Side-chain replacements in a minibinder against Kutzneria Mucin-7

The binder covered a patch of β-strands and adjoining loops on Mucin-7 from Kutzneria, a surface on which aromatic and aliphatic side chains lay among charged ones. The target sequence may represent a single domain of the protein. All structures and outcomes below were computational predictions, and none was tested experimentally.

Target sequence: MERPFEVVTTGHSGTRVVRFLDGSGYLKTAPPEDIRAADLIDAERDRLLWLRSRGIPVPAVLDAGRGWLHTAAAPGRPASDPWPPDHRNRDRVMTIMGETLRHLHSVDPSDCPFGTGPVIGPAIDPVIGHGDYCLPNVLIADDDTVHLIDVGRAGLLDPSVDIEDCLNSIRGPFNPQFDEAHATRFLAAYGA

Starting binder sequence: MTQSELSALLDAFMEKFQEDTPSDEEFAEVHRRVDEVAAQGEDVSGARYQLKLLERMKAAREAS

Backbone model:
Amino acid sequence: MERPFEVVTTGHSGTRVVRFLDGSGYLKTAPPEDIRAADLIDAERDRLLWLRSRGIPVPAVLDAGRGWLHTAAAPGRPASDPWPPDHRNRDRVMTIMGETLRHLHSVDPSDCPFGTGPVIGPAIDPVIGHGDYCLPNVLIADDDTVHLIDVGRAGLLDPSVDIEDCLNSIRGPFNPQFDEAHATRFLAAYGA
Amino acid sequence: MTQSELSALLDAFMEKFQEDTPSDEEFAEVHRRVDEVAAQGEDVSGARYQLKLLERMKAAREAS
């Protein structure tokens, strides 16, 4: 009998994440009485709902309450996953990352209810940003459709926040399959 | 029991579910513990939701 779910390690937060292996999605639960962890889960819920209402591809919220959140599984694999060894696949991922971010930053920000990230003086043209735009947080399906995950920091921010996050991820030690030519391709796709 | 003890109970119950499908009586006992914590005025909505998901998975296993 195959296991019905697995517990996913969530780093330092103490939040428990359960992935249901029947494809019914993910359940996130804050530790008991951990106000900060519960606030972070609630913030992710609010952002998922709002981003989806604006047509931004994120997992659907199936149910939620204070400090817990059940999201649907989204198709695809992380941009950080090892893709079949073909330089065109790595180039394709970089193009998708740049075009996806350009699309997100082009969404009308005027009704966004979420506060800004780092502010460098008066923000003249803030965008709807992801807030943690790294390769693991973009799922890419076989048909190149994407879903954004881990959106708990999304909101009005300077575009450079997301751009630098992505560059740091491309250049980081956990993604050795990418090099400076890939960083350049990402930037070109964002600017195109 | 405390929220922390209930959380630990649920973690152990989830782990048991990984190896075996709990009986209706085992689910009833966990629900009773959740009800005790709720009677203390604590928010148990997450615990109830987790149990609901596990009950659906149990029903799916038994229907196949």

The 64-residue binder faced the target with its first and third helices. Each mutant was made from, and compared with, the best design at that point, termed the parent. All replacements were in the binder.

Mutant 1. The predicted change in binding for Leu53Met was an increase. Both side chains, projecting from helix 3, rested against target Phe20 and His70. Elsewhere, binder Leu54 gained contact with target Phe5, while binder Gln50 lost contact with target Leu27. The longer, more flexible methionine may have fitted the two rings better and let the helix settle slightly differently. This mutant became the parent.

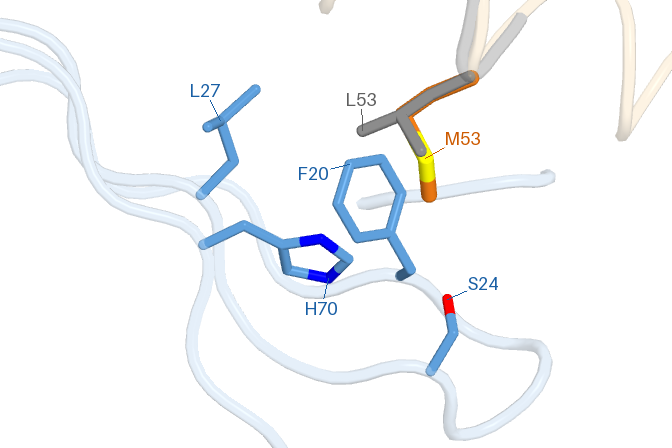
Leu53Met beside target Phe20, Ser24, Leu27 and His70, with the old side chain in gray, the new one in orange and target residues in blue. The close-ups each come from a single predicted structure, whose polar contacts are dashed; the description keeps to bonds found in a majority of the models.

Mutant 2. With Asp20Pro, predicted affinity for the target worsened sharply. Neither residue at this loop position made a lasting target contact. However, binder Gln18 lost both its hydrogen bond to the backbone of target Phe5 and its packing against that residue, while binder Gln3 and Asp11 gained packing against target Pro32 and Arg16, respectively. Proline restricts the backbone and may have displaced the adjacent end of helix 1. The parent was retained.

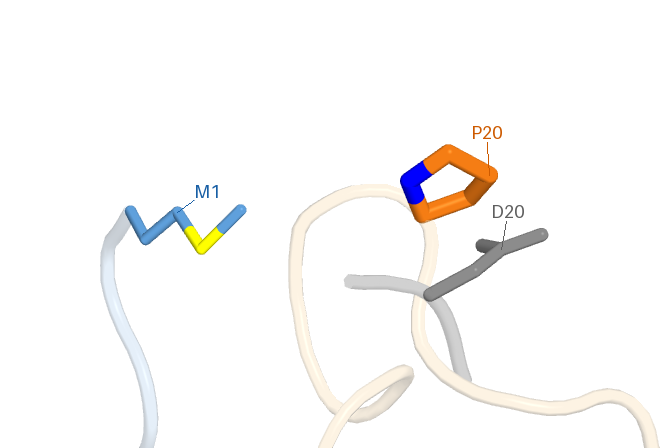
Asp20Pro, shown with target Met1.

Mutant 3. Modelling suggested that Asp11Glu with Glu19Gln left affinity lower than before. In helix 1, Asp11 had formed a salt bridge with target Arg16, which Glu11 only grazed. Glu19 had brushed target Met1, and Gln19 had no persistent partner. Glutamate kept the charge but its extra length may have misplaced the carboxylate, although the two replacements were not tested separately. Neither was kept.

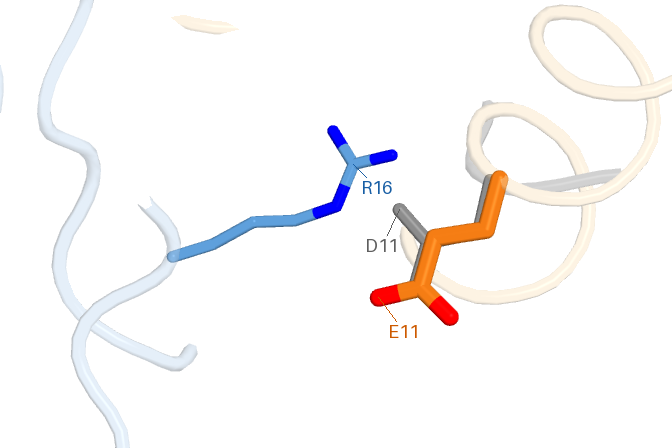
Asp11Glu, shown with target Arg16.

Mutant 4. In terms of binding, the Gln18Lys mutant was predicted to be impaired. Lysine still lay against target Phe5 but lacked the hydrogen bond that glutamine had made to its backbone. This suggested that the amide near the end of helix 1 supplied something that a long, positively charged side chain could not. Gln18 was retained.

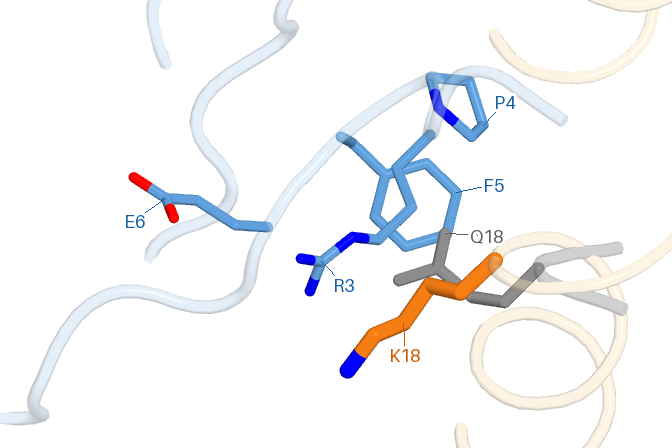
Gln18Lys, shown with target Arg3, Pro4, Phe5 and Glu6.

Mutant 5. For Tyr49Lys, the computed change in binding was a large decrease. Tyr49, in helix 3, had nestled among target Leu27, Asp63, Trp68 and His70 and had hydrogen-bonded to His70. The mutant could not be placed reliably on the target, so its contacts were unknown. Lysine might in principle have paired with Asp63, but it probably could not substitute for the broad ring and its hydroxyl. It was discarded.

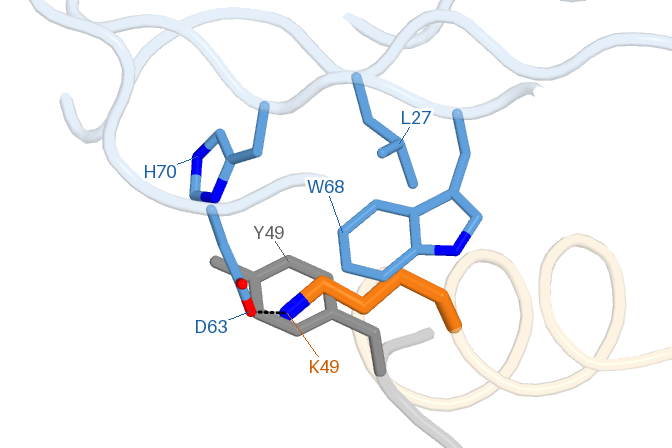
Tyr49Lys, shown with target Leu27, Asp63, Trp68 and His70.

Mutant 6. On introducing Met14Ala, expected affinity fell steeply. Met14 had reached from helix 1 to target Phe5 and Val18, and no dependable binding orientation emerged for the alanine mutant. Trimming the side chain to a methyl group presumably left this hydrophobic patch poorly covered. The parent was unchanged.

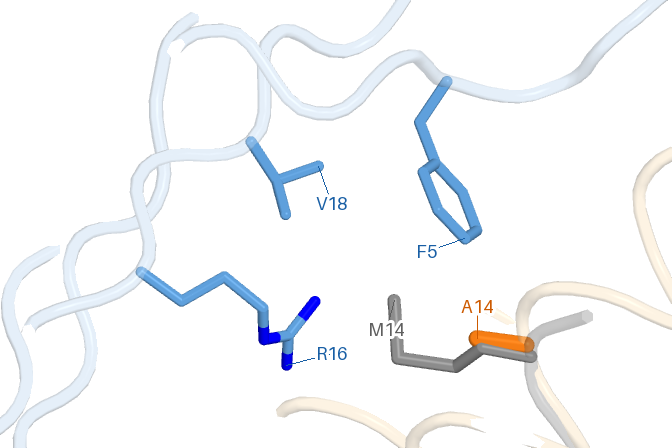
Met14Ala, shown with target Phe5, Arg16 and Val18.

Mutant 7. The predictions indicated that Ser45Met left affinity far below that of the parent. Ser45, in helix 3, had sat against target Trp68 and formed a hydrogen bond with it, whereas the position of the mutant on the target was uncertain. Methionine often suits aromatic neighbours, but here it removed the hydroxyl and may have been too bulky for so close an approach. Serine was kept.

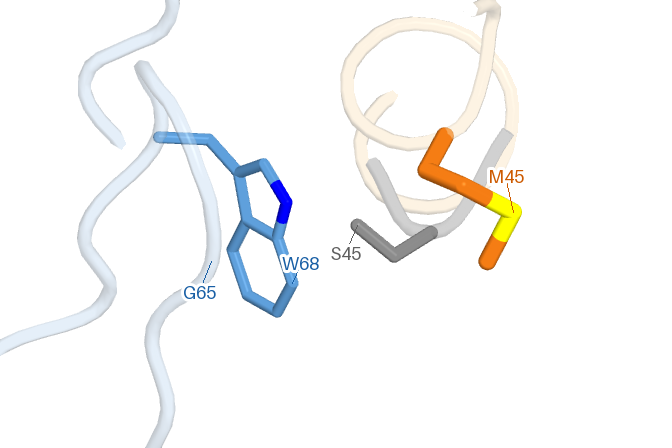
Ser45Met, shown with target Gly65 and Trp68.

Mutant 8. Binding of the Gln18Ser, Glu19Tyr mutant was modelled as weaker. Ser18 hydrogen-bonded to target Arg3 but reproduced neither the packing of glutamine against target Phe5 nor its bond to that backbone. Tyr19, like the glutamate before it, only skimmed target Met1. The lost Phe5 contacts offered a plausible explanation, though an effect of the tyrosine could not be excluded. Both replacements were dropped.

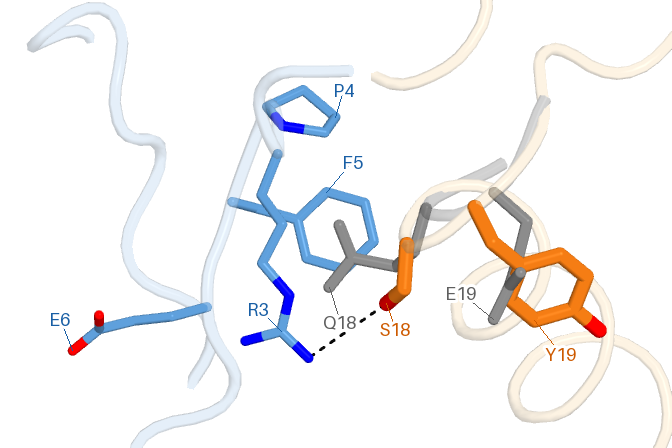
Gln18Ser and Glu19Tyr, shown with target Arg3, Pro4, Phe5 and Glu6.

Mutant 9. The predicted effect of Gln50Asp on binding was a marked decrease. Gln50, in helix 3, had hydrogen-bonded to target Arg16, and the mutant yielded no trustworthy arrangement of the complex. Although a carboxylate can pair with arginine, the shorter aspartate may have failed to reach it, leaving a charge close to hydrophobic target Leu27. It was not carried forward.

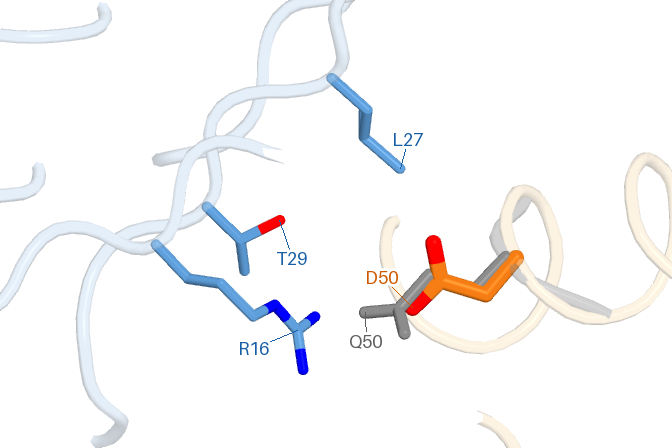
Gln50Asp, overlaid on the parent's pose, with target Arg16, Leu27 and Thr29.

Mutant 10. With Tyr49Ser, computed affinity worsened greatly, and the binder's placement was unresolved. Serine retained a hydroxyl but held it much nearer the backbone, probably too far from target His70. It also had no ring to lay against target Leu27 and Trp68. Tyrosine remained in the parent.

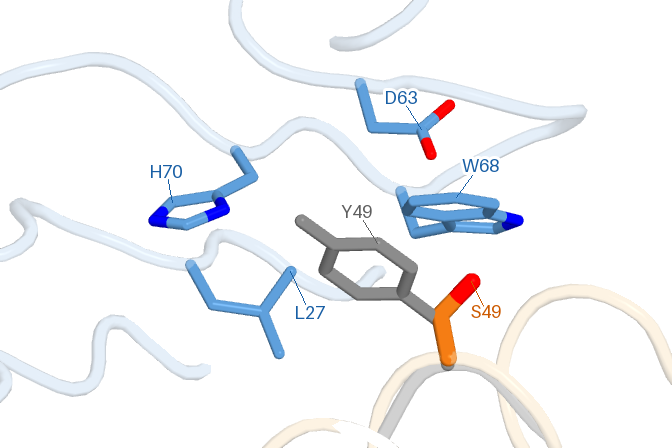
Tyr49Ser, overlaid on the parent's pose, with target Leu27, Asp63, Trp68 and His70.

Mutant 11. Modelling suggested that Tyr49Val left affinity much lower than before, again without a credible bound structure. Valine was hydrophobic but short, unable to hydrogen-bond to target His70 and, being β-branched, less suited to a helix. Together with the lysine and serine mutants, it implied that length, a hydroxyl or nonpolar character alone was insufficient at this position. It was set aside.

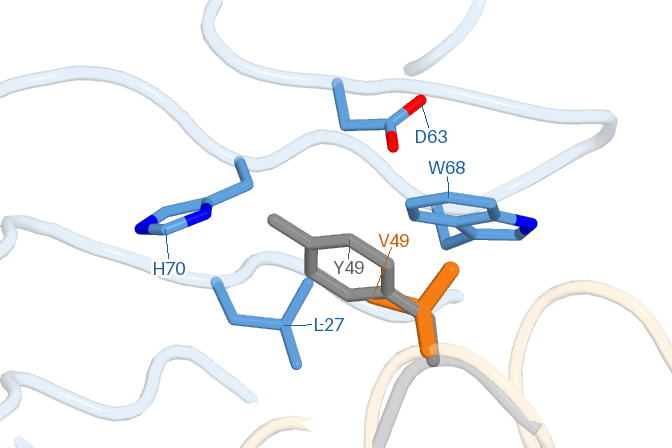
Tyr49Val, overlaid on the parent's pose, with target Leu27, Asp63, Trp68 and His70.

Mutant 12. As to binding, the Gln18Asn, Tyr49Phe mutant was predicted to be severely impaired. Its orientation was too uncertain for contacts to be assigned. Phenylalanine kept the ring but lacked the hydroxyl for bonding to target His70, while asparagine shortened the side chain that had reached target Phe5. Either change could have been responsible, so a need for the tyrosine hydroxyl was not established. The parent was retained.

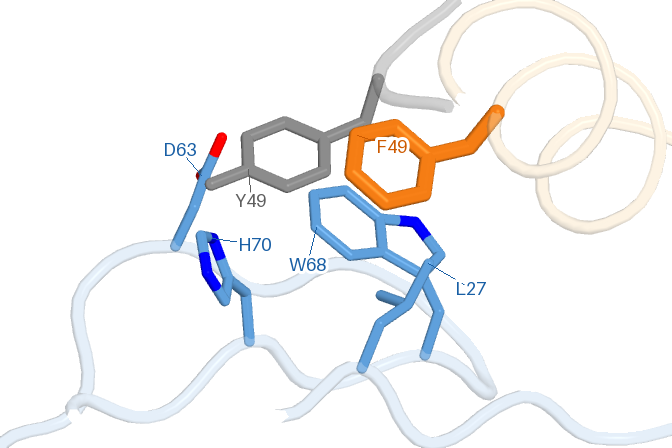
Tyr49Phe, shown with target Leu27, Asp63, Trp68 and His70.

Mutant 13. For Met57Leu, the computed change in binding was an increase. Leucine, further along helix 3, met target Pro4 and Phe20 just as methionine had, and binder Arg61 lost a hydrogen bond to the backbone of target Glu2. The contacts therefore did not explain the gain, although a less flexible side chain might have been cheaper to fix in place. This mutant, carrying Met53 and Leu57, became the parent.

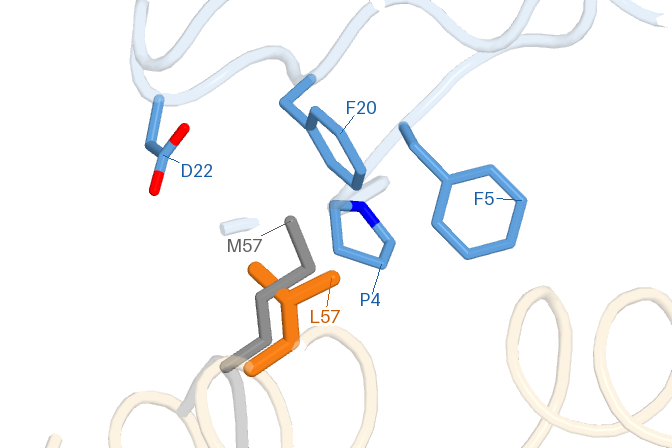
Met57Leu, shown with target Pro4, Phe5, Phe20 and Asp22.

Mutant 14. With Gln3Asn and Gln50Leu together, predicted affinity improved. At the start of helix 1, Asn3 settled against target Pro32 and Glu33, which glutamine had only brushed. In this parent Gln50 had made only marginal contact with target Leu27 and Thr29, whereas Leu50 pressed against Leu27, a natural partner for a nonpolar side chain. New hydrogen bonds also joined binder Ser7 to target Arg16 and binder Gln18 to target Arg3. The gain could not be assigned to either replacement alone, and both passed into the new parent.

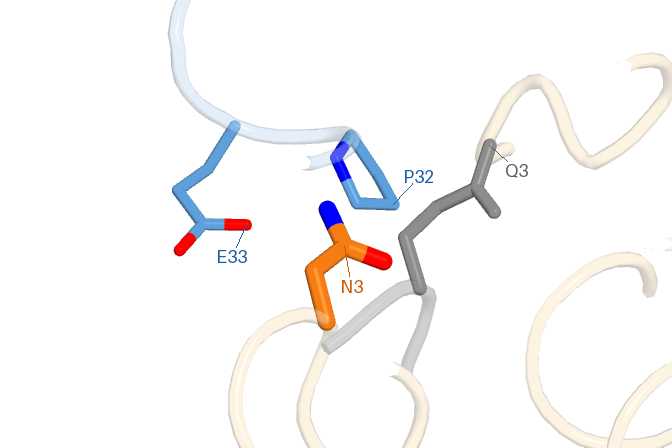
Gln3Asn, shown with target Pro32 and Glu33.

Mutant 15. The predictions indicated that Met14Ala with Met53Leu left affinity far lower than before. Met14 had contacted target Phe5, Arg16 and Val18, but alanine reached only Phe5, and binder Ser7 lost its hydrogen bond to Arg16. Leu53 kept the contacts of methionine with target Phe20 and His70. Mutants 1 and 6 suggested that both replacements were unfavourable, with the truncation at position 14 probably the more damaging. Neither was adopted.

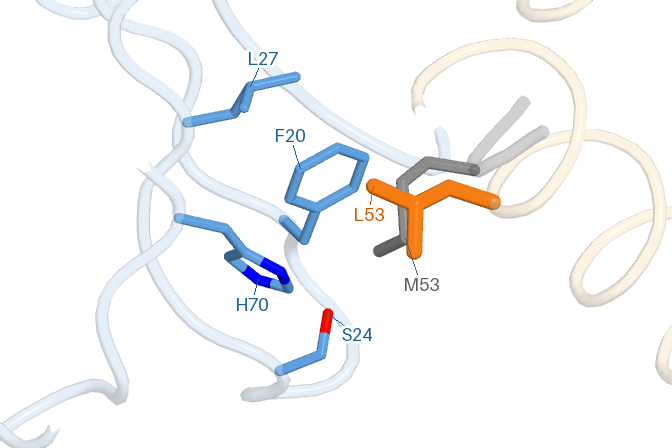
Met53Leu, shown with target Phe20, Ser24, Leu27 and His70.

The best design overall was mutant 14, which carried Gln3Asn, Gln50Leu, Leu53Met and Met57Leu. It was predicted to bind far better than the starting design, and its interface was modelled with confidence.

Final binder sequence: MTNSELSALLDAFMEKFQEDTPSDEEFAEVHRRVDEVAAQGEDVSGARYLLKMLERLKAAREAS

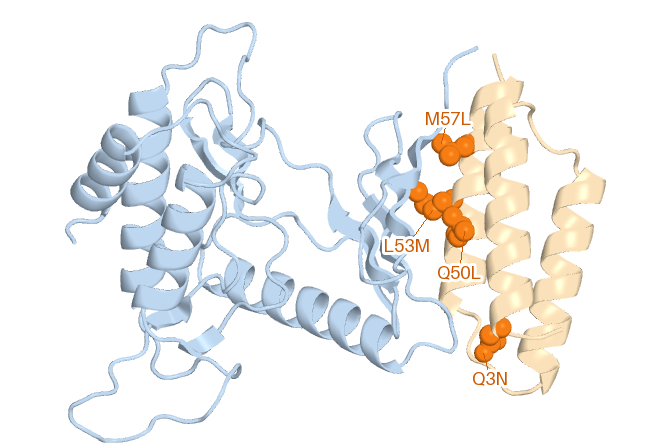
The final complex, with the target in pale blue, the binder in pale orange and side chains differing from the starting design as orange spheres.

The predictions favoured a binder that covered the target's hydrophobic residues with well-fitted side chains and flanked them with polar groups of the proper reach. On helix 3, these were a tyrosine at 49 among target Leu27, Asp63, Trp68 and His70, a small hydrogen-bonding serine at 45 beside target Trp68, and methionine at 53 and leucine at 57 over target Phe20. On helix 1, they were a long nonpolar methionine at 14 across target Phe5 and Val18, glutamine at 18 against target Phe5, and aspartate at 11 opposite target Arg16. Asn3 and Leu50 were supported only as a pair, and the preference for Asp11 also rested on a double mutant. The predictions disfavoured lysine, serine or valine at 49, alanine at 14, methionine at 45, aspartate at 50, lysine at 18, and proline at loop position 20, even though that position made no stable contact with the target.